The target was carbon monoxide dehydrogenase subunit G from Pseudomonadota, or possibly one domain of it: MDITGEIRLPATRQEVWDLLNDPAILQQCIPGCTAIEKRNPTEFFANITAKVGPVTSSFSTQLTIDDLHPPESYTLTGKGQGKSTGMAKGSVKILLLAEGAETCLQYTSTMKISGKLAQVGSRLMTATAKKWIEKFFIALEQTIKER

The starting binder was a nanobody: QVQLQESGGGLVQPGSSLRLSCAASGFTFSEYSMHWVRQAPGKGPEWVSIIFARGGNTNYATSVKGRFSISRDNPSKTLYLQMNSLRPEDSAVYYCARPDQPFGIVFVDGGDFAYRGQGTQVTVSS

Predicted starting complex, target first:
């Protein structure tokens, strides 16, 4: 599953960078995130609950940051293991472009889902992933506006 | 109306290069990310590459990374795909494609872009 996006955010590049690397902000913005911990500068652990159609799954997720170029870009690689429903793994490359007081965020990602969760069918999985990603950016934008 | 017209395909030998072009009209070309998608006979569409509207940033499918290069010329409203080191598995109809919106999330798997041209045939055979 390959996903790309270009999102305009009403904050400076440095502000967006700081928010994307703040575990408290990430917990607020990530749908279904019940816990997140930054273990070191390049590693996060998170617990994420997601519903795909009739299936609800909780994931233990490890996230690793590579190719770090503050405040411009990084690659986030992740692996999430559900208790009995499957695994999700993938990577996302994020690039932030400064546009005055605003930021254009460009991302490209790949994700592979396996196990029982993958059996819900590709159309439902794609629709769910799209909504999940949209909710994240809506929450991030609202966090920016509240500051 | 949005119009996209691909050209530059042909029959070539393995290891050859080709440069595809896509002429765009009916929309503000510079505001949209643009894609290449290909479809081989009897297979579903396969996403090949993106070039973003801003910053000139690009990305590629793993199968073509390092061999293909996407570019654009906004004044002439033209998208390009430079294909080097062509292989028989690159044989397909190649389409340029535009997403529905200038901003937002695009799922590129399976490649049902609302806006694409009629395509140009690339055939790589010995």
């Amino acid at each position: 599953m390959d996903i790309t996006g270009e999102i305009r955010l009403p904050a400076t590049r440095q502000e967006v960078w700081d928010l994307l690397n703040d575990p408290a902000i990430l917990q607020q913005c990530i749908p279904g995130c019940t816990a997140i911990e930054k273990r070191n500068p390049t590693e996060f652990f998170a617990n994420i609950t997601a519903k795909v159609g009739p299936v609800t799954s909780s994931f233990s997720t490890q996230l690793t940051i590579d190719d770090l170029h503050p405040p411009e870009s990084y690659t986030l690689t992740g692996k999430g293991q559900g208790k009995s429903t499957g695994m999700a793994k993938g990577s996302v490359k994020i690039l932030l472009l400064a546009e005055g007081a605003e930021t254009c965020l460009q991302y490209t990602s790949t994700m592979k889902i396996s196990g029982k969760l993958a059996q819900v069918g590709s159309r439902l999985m794609t629709a769910t992933a799209k909504k999940w990603i949209e909710k994240f950016f809506i929450a991030l934008e609202q966090t920016i506006k509240e500051r | 109306q949005v119009q996209l017209q691909e050209s530059g395909g042909g029959l070539v030998q393995p290891g050859s290069s080709l440069r595809l072009s896509c002429a765009a009209s009916g929309f503000t070309f510079s505001e949209y990310s643009m894609h290449w998608v290909r479809q081989a006979p009897g297979k579903g569409p396969e996403w090949v590459s993106i070039i973003f509207a801003r910053g000139g940033n690009t990305n590629y499918a793993t199968s073509v990374k390092g061999r293909f290069s996407i570019s654009r010329d906004n004044p002439s409203k033209t998208l390009y795909l430079q294909m080097n080191s062509l292989r028989p598995e690159d044989s397909a109809v190649y389409y340029c494609a535009r997403p529905d919106q200038p901003f937002g999330i695009v799922f590129v798997d399976g490649g049902d872009f609302a806006y694409r041209g009629q395509g140009t045939q690339v055939t790589v055979s010995s």

The site lay on the target's N-terminal strand (Met1 to Arg8), neighbouring strands bearing Leu95, Glu99, Cys104, Gln106 and Thr108, and a helical stretch including Thr126, Ala129, Lys130 and Ile133. The binder's CDR3 loop ran along the N-terminal strand, with Gly104, Val106 and Val108 hydrogen-bonded backbone to backbone with target Glu6, Thr4 and Asp2, respectively. Between them, binder Ile105 and Phe107 reached the helix, while CDR2 lay against the strands. Numbering is sequential along each chain and follows no antibody scheme.

All structures were computer models, and every effect on binding was predicted from them rather than measured. Each mutant was compared with the template, meaning the best design up to that point.

## F103Y

The replacement F103Y in CDR3 ranked about the same as the starting design, which remained the template. Binder Phe103 had rested against target Glu6 and Arg8. Tyrosine, the same ring with a hydroxyl added, kept those contacts, reached Ile7 and formed a hydrogen bond to Arg8.

Elsewhere, binder Asn59 lost its hydrogen bond to target Thr108, and binder Phe107 lost contact with target Ala129, although binder Asp109 no longer sat close to the like charge of target Asp2. Gains and losses may have cancelled.

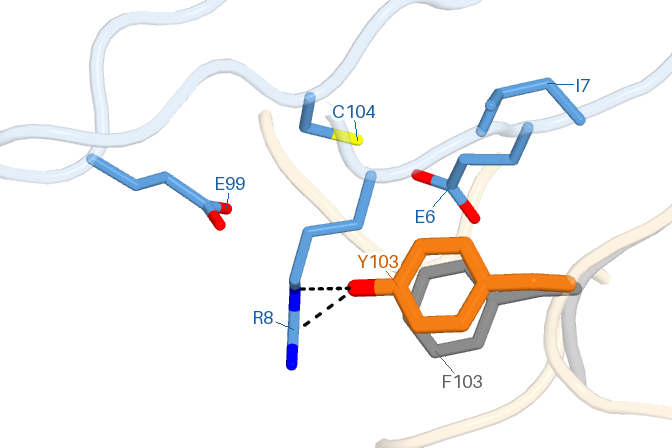
F103Y is shown with the old side chain in gray, the new one in orange, and target residues including Glu6, Ile7 and Arg8 in blue. Only one of the repeated predictions is pictured each time, with dashes for its possible hydrogen bonds; the text goes by what most predictions agree on, which may be fewer bonds.

## G55Y

With G55Y in CDR2, the mutant ranked worse. Binder Gly55 had only grazed target Leu97, and the tyrosine mutant could not be placed on the target with confidence. Glycine fits tight spaces and allows backbone angles that other residues disfavor, so a bulky ring may have crowded the site or strained the loop.

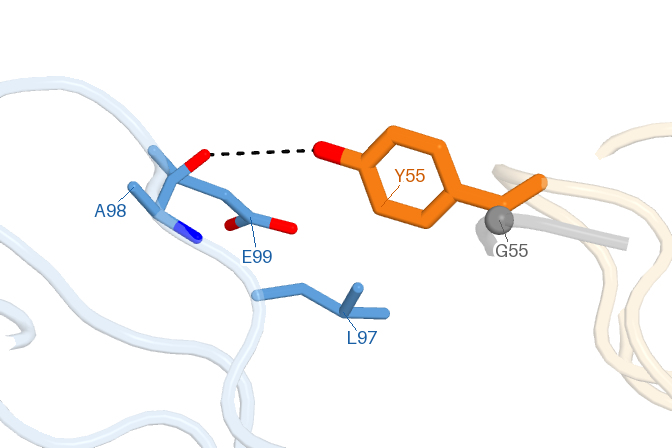
G55Y is shown beside target Leu97, Ala98 and Glu99.

## F52S

F52S ranked worse than the template. The ring of binder Phe52, in CDR2, had lain across target Glu6, Gln106 and Thr108, spanning neighbouring strands. No reliable pose emerged for the mutant, but serine was probably too small to cover that surface. Even polar residues offer carbon atoms for a ring to rest on.

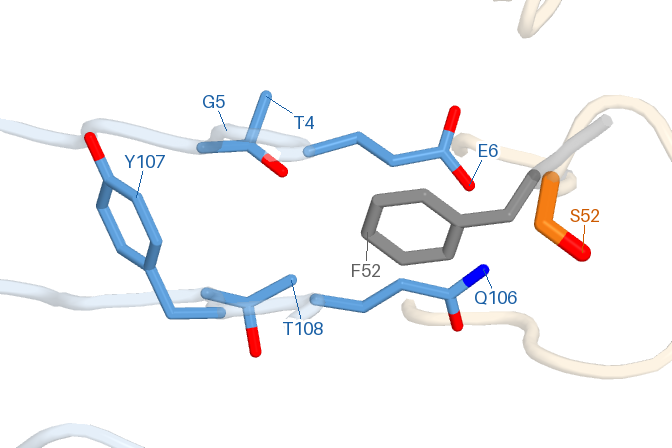
F52S is laid onto the template's pose, with target residues including Glu6, Gln106 and Thr108.

## F103G

The F103G mutant ranked worse. Glycine removed the binder side chain that had met target Glu6 and Arg8, and the resulting binding arrangement was uncertain. Lost packing and a more flexible CDR3 were both plausible causes.

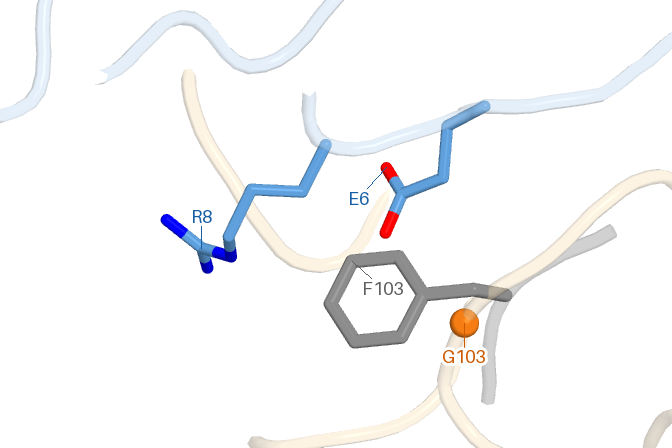
F103G is shown next to target Glu6 and Arg8.

## N57S+G104V+I105M

Made together, N57S+G104V+I105M ranked worse. In the template, binder Asn57 touched target Leu95 and hydrogen-bonded to Gln106, binder Gly104 paired with the backbone of target Glu6, and binder Ile105 leaned on target Ile133 and Glu134.

The mutant gave no trustworthy model of the complex. Serine might have fallen short of its partner, valine might have crowded the paired backbones, or flexible methionine might have suited the helix poorly. The loss could not be assigned to any one replacement.

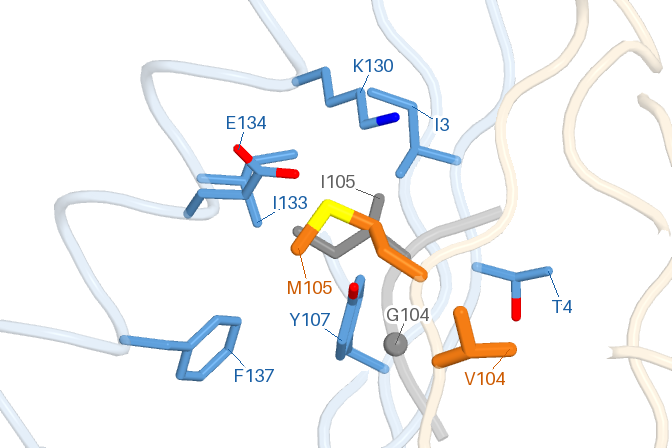
I105M and G104V are shown among target residues including Ile3, Tyr107, Ile133 and Glu134.

## R54Q

R54Q, in CDR2, produced a mutant that ranked worse. Binder Arg54 had formed salt bridges with target Glu6 and Glu99, lain against Cys104 and made a backbone hydrogen bond to Gln106, though it also sat near the positive charge of target Arg8. The contacts of glutamine could not be established. Being shorter and neutral, it could not keep the salt bridges, which suggested that arginine's reach and charge outweighed any repulsion from Arg8.

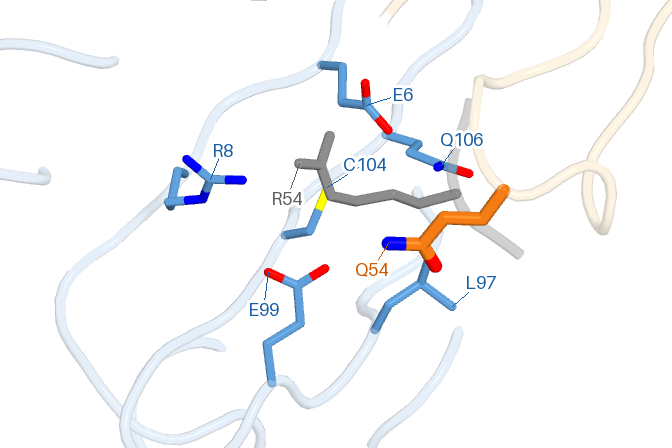
R54Q is laid onto the template's pose, with target residues including Glu6, Arg8, Glu99 and Cys104.

## N57I

The single replacement N57I ranked worse. Binder Asn57 had combined contact with target Leu95 and a hydrogen bond to Gln106. Isoleucine might have suited the leucine, but its side chain cannot form hydrogen bonds. Losing that polar link was a possible explanation, although the mutant's pose was too uncertain to confirm it.

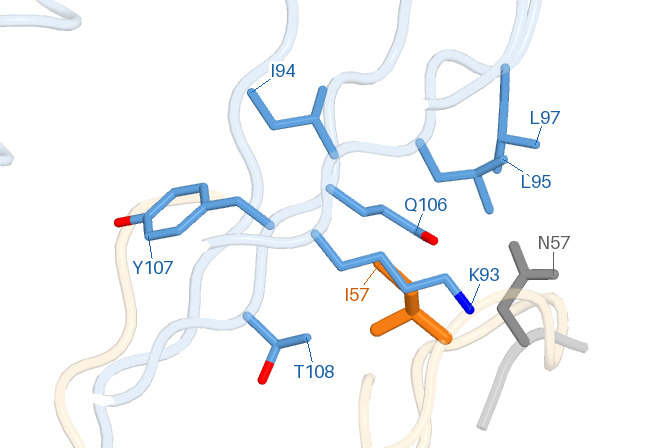
N57I is shown near target residues including Leu95, Leu97, Gln106 and Thr108.

## F103Y+I105P+G110L

The CDR3 combination F103Y+I105P+G110L ranked better and became the template. Binder Tyr103 again added contact with target Ile7 and a hydrogen bond to Arg8. Where binder Ile105 had pressed against target Ile133 and Glu134, proline only brushed Ile3, Thr4, Gly5, Tyr107 and Lys130. Binder Gly110 had had no consistent partner, and leucine there just reached target Ser122.

Since F103Y alone had made little difference, the gain probably involved the other replacements. Proline restricts the backbone and might have held CDR3 in a suitable shape, but this mutant could not separate the contributions.

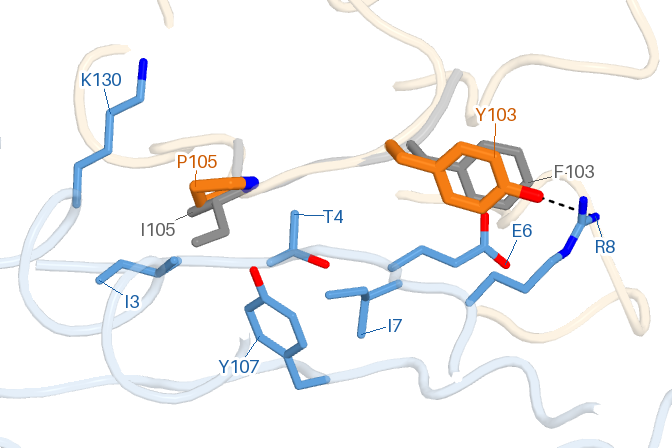
I105P and F103Y are shown with target residues including Ile3, Glu6, Ile7, Arg8 and Lys130.

## Q101K

Adding Q101K gave a mutant that ranked better, and it was carried forward as the template. Neither glutamine nor lysine at this CDR3 position made lasting contact with the target. The replacement added a positive charge, but the contacts did not explain the gain.

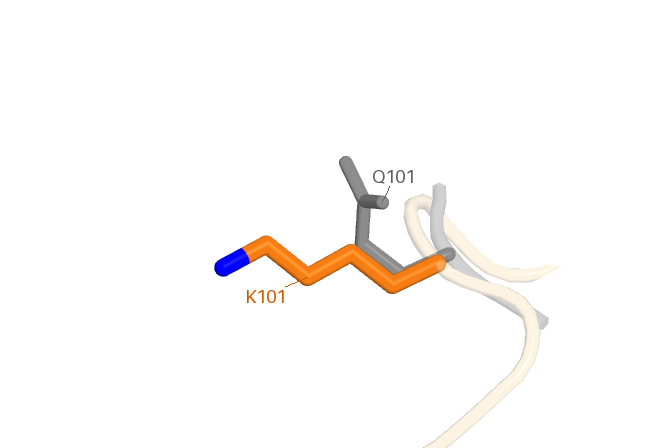
Q101K is shown with no target residue close enough to be drawn.

## P105I

Restoring the original residue through P105I ranked worse, so proline stayed. In the model of the current template, binder Pro105 rested on target Ile133, whereas isoleucine touched both Ile133 and Glu134. This mutant isolated position 105 and showed that proline contributed in this background. Because isoleucine's wider contact did not help, proline's advantage may have lain in shaping the loop.

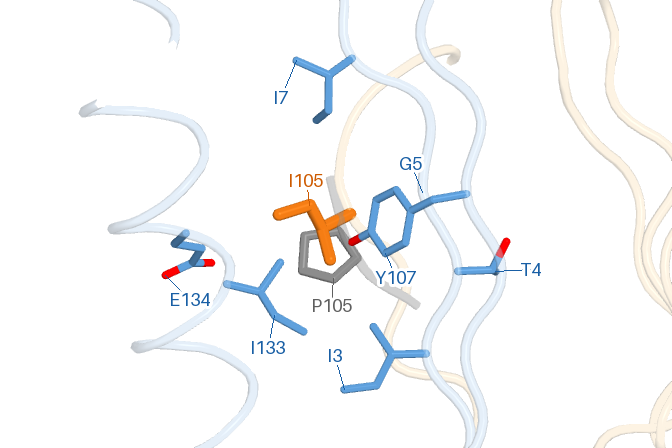
P105I is shown among target residues including Ile3, Tyr107, Ile133 and Glu134.

## R54K+G55Y+V108E

The mutant R54K+G55Y+V108E ranked far worse. In the template, binder Arg54 formed a salt bridge with target Glu6 and contacted Cys104 and Gln106, while binder Gly55 skimmed target Leu97. Binder Val108 paired with the backbone of target Asp2 and lay against Asp2 and Thr4.

No dependable pose was found for the mutant. Lysine kept the charge but lacked arginine's broad hydrogen-bonding group, G55Y had already ranked worse alone, and glutamate would have put a negative charge near target Asp2. Any of these could have contributed.

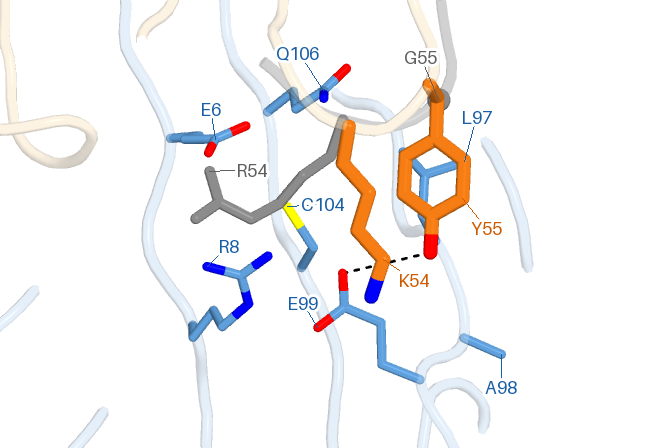
R54K and G55Y are shown with target residues including Glu6, Leu97, Glu99 and Cys104.

## V108L

V108L ranked roughly level with the template and was not kept. Like valine, binder Leu108 hydrogen-bonded to the backbone of target Asp2 and touched Asp2 and Thr4, so the position appeared to tolerate a larger aliphatic side chain.

Elsewhere, target Glu6 gained a backbone hydrogen bond from binder Ala53 but lost its salt bridge with Arg54. Binder Asn59 also lost its hydrogen bond to target Thr108, and binder Asp109 its packing against target Asp2.

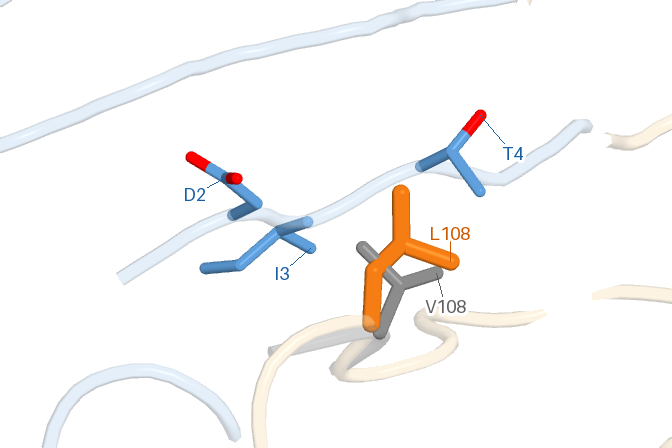
V108L is shown beside target Asp2, Ile3 and Thr4.

## G104P

With G104P, the design ranked far worse. Binder Gly104 had been paired with the backbone of target Glu6, and the mutant could not be positioned reliably. Proline lacks a backbone amide hydrogen and adds a rigid ring, so it probably disrupted the strand pairing. The residue favored at binder position 105 was thus poorly tolerated one step away, where the backbone itself made the contact.

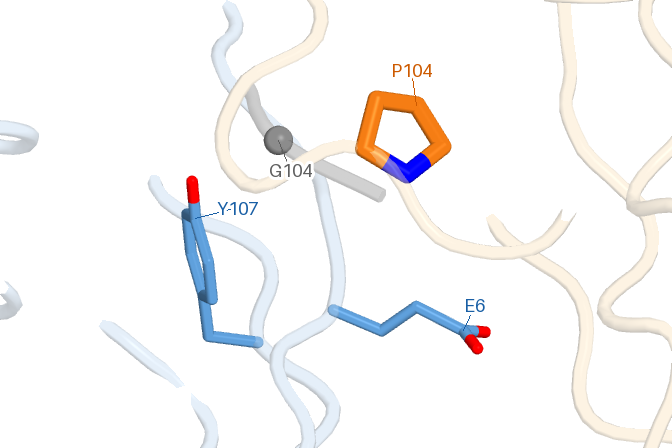
G104P is shown with target Glu6 and Tyr107.

## Y103Q

Y103Q ranked better, making this mutant the template. Binder Tyr103 had lain against target Glu6, Ile7 and Arg8 and hydrogen-bonded to Arg8. Glutamine kept the Ile7 contact and bonded to the backbone of Arg8. In CDR2, Ala53 and Arg54 gained backbone hydrogen bonds to target Glu6, while the salt bridge between Arg54 and Glu6 disappeared.

An aromatic ring was therefore unnecessary at position 103, although glycine had been insufficient. A slimmer polar side chain may have engaged the target strand while leaving Glu6 free to meet CDR2.

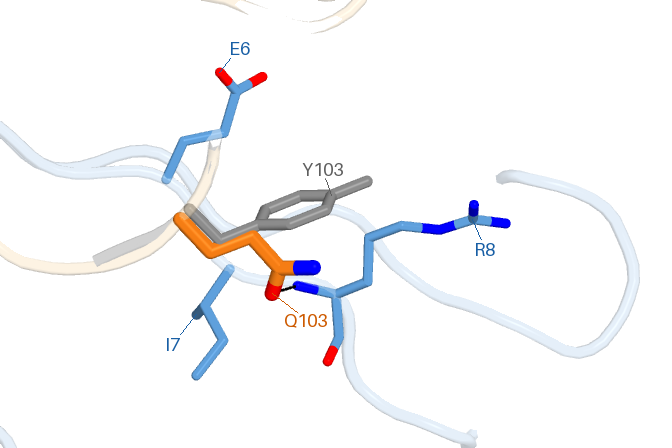
Y103Q is shown alongside target Glu6, Ile7 and Arg8.

## A53N

The CDR2 replacement A53N ranked worse, and alanine was retained. Binder Ala53 had made a backbone hydrogen bond to target Glu6, whereas asparagine made only glancing contact with Glu6 and Gln106. Glu6 also lost its packing with binder Phe52 and its backbone hydrogen bond from Arg54. New contacts from binder His35 to target Thr4 and from binder Arg54 to target Leu97 evidently did not compensate. The larger side chain may have shifted CDR2 away from Glu6.

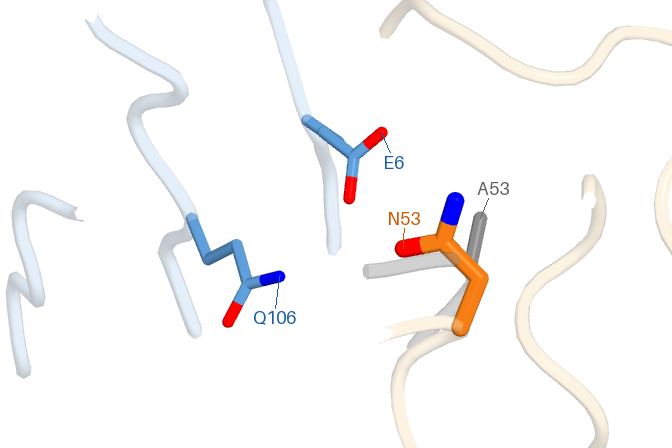
A53N is shown near target Glu6 and Gln106.

## The resulting design

The best design overall carried Q101K+F103Q+I105P+G110L, all in CDR3. It ranked far better than the starting nanobody, and its interface was predicted with confidence.

Its sequence was: QVQLQESGGGLVQPGSSLRLSCAASGFTFSEYSMHWVRQAPGKGPEWVSIIFARGGNTNYATSVKGRFSISRDNPSKTLYLQMNSLRPEDSAVYYCARPDKPQGPVFVDLGDFAYRGQGTQVTVSS

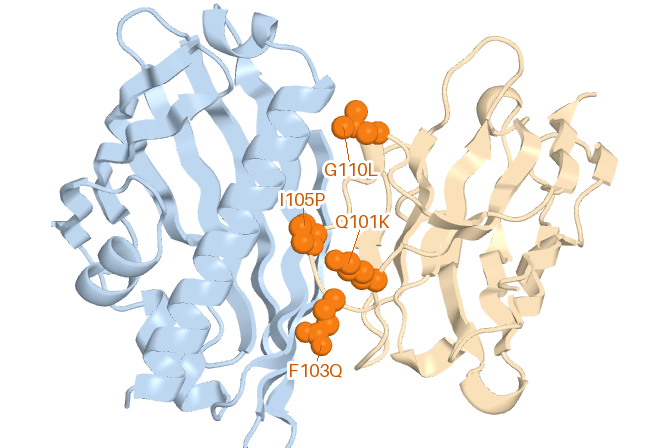
The whole final complex is shown with the target in pale blue, the binder in pale orange, and side chains that differ from the start as orange spheres.

## What the target wanted from a binder

The predictions favored a CDR3 that paired with the target's N-terminal strand through the backbones of Gly104, Val106 and Val108, with leucine an acceptable alternative at 108. Glutamine was preferred at binder position 103, where it reached the backbone of target Arg8, and proline at 105, beside target Ile133. Binder Phe107 and Leu110 supplied hydrophobic contact with the helix, though neither was tested alone. Binder Lys101 was favored without any steady contact.

In CDR2, the predictions favored the original residues: aromatic Phe52 across the strands, small Ala53 and Gly55, long, positive Arg54 near target Glu6 and Glu99, and polar Asn57 facing target Gln106. They argued against adding bulk at binder positions 53 or 55, cutting positions 52 or 103 down to very small residues, neutralizing 54, making 57 hydrophobic and, most strongly among single replacements, putting proline at 104.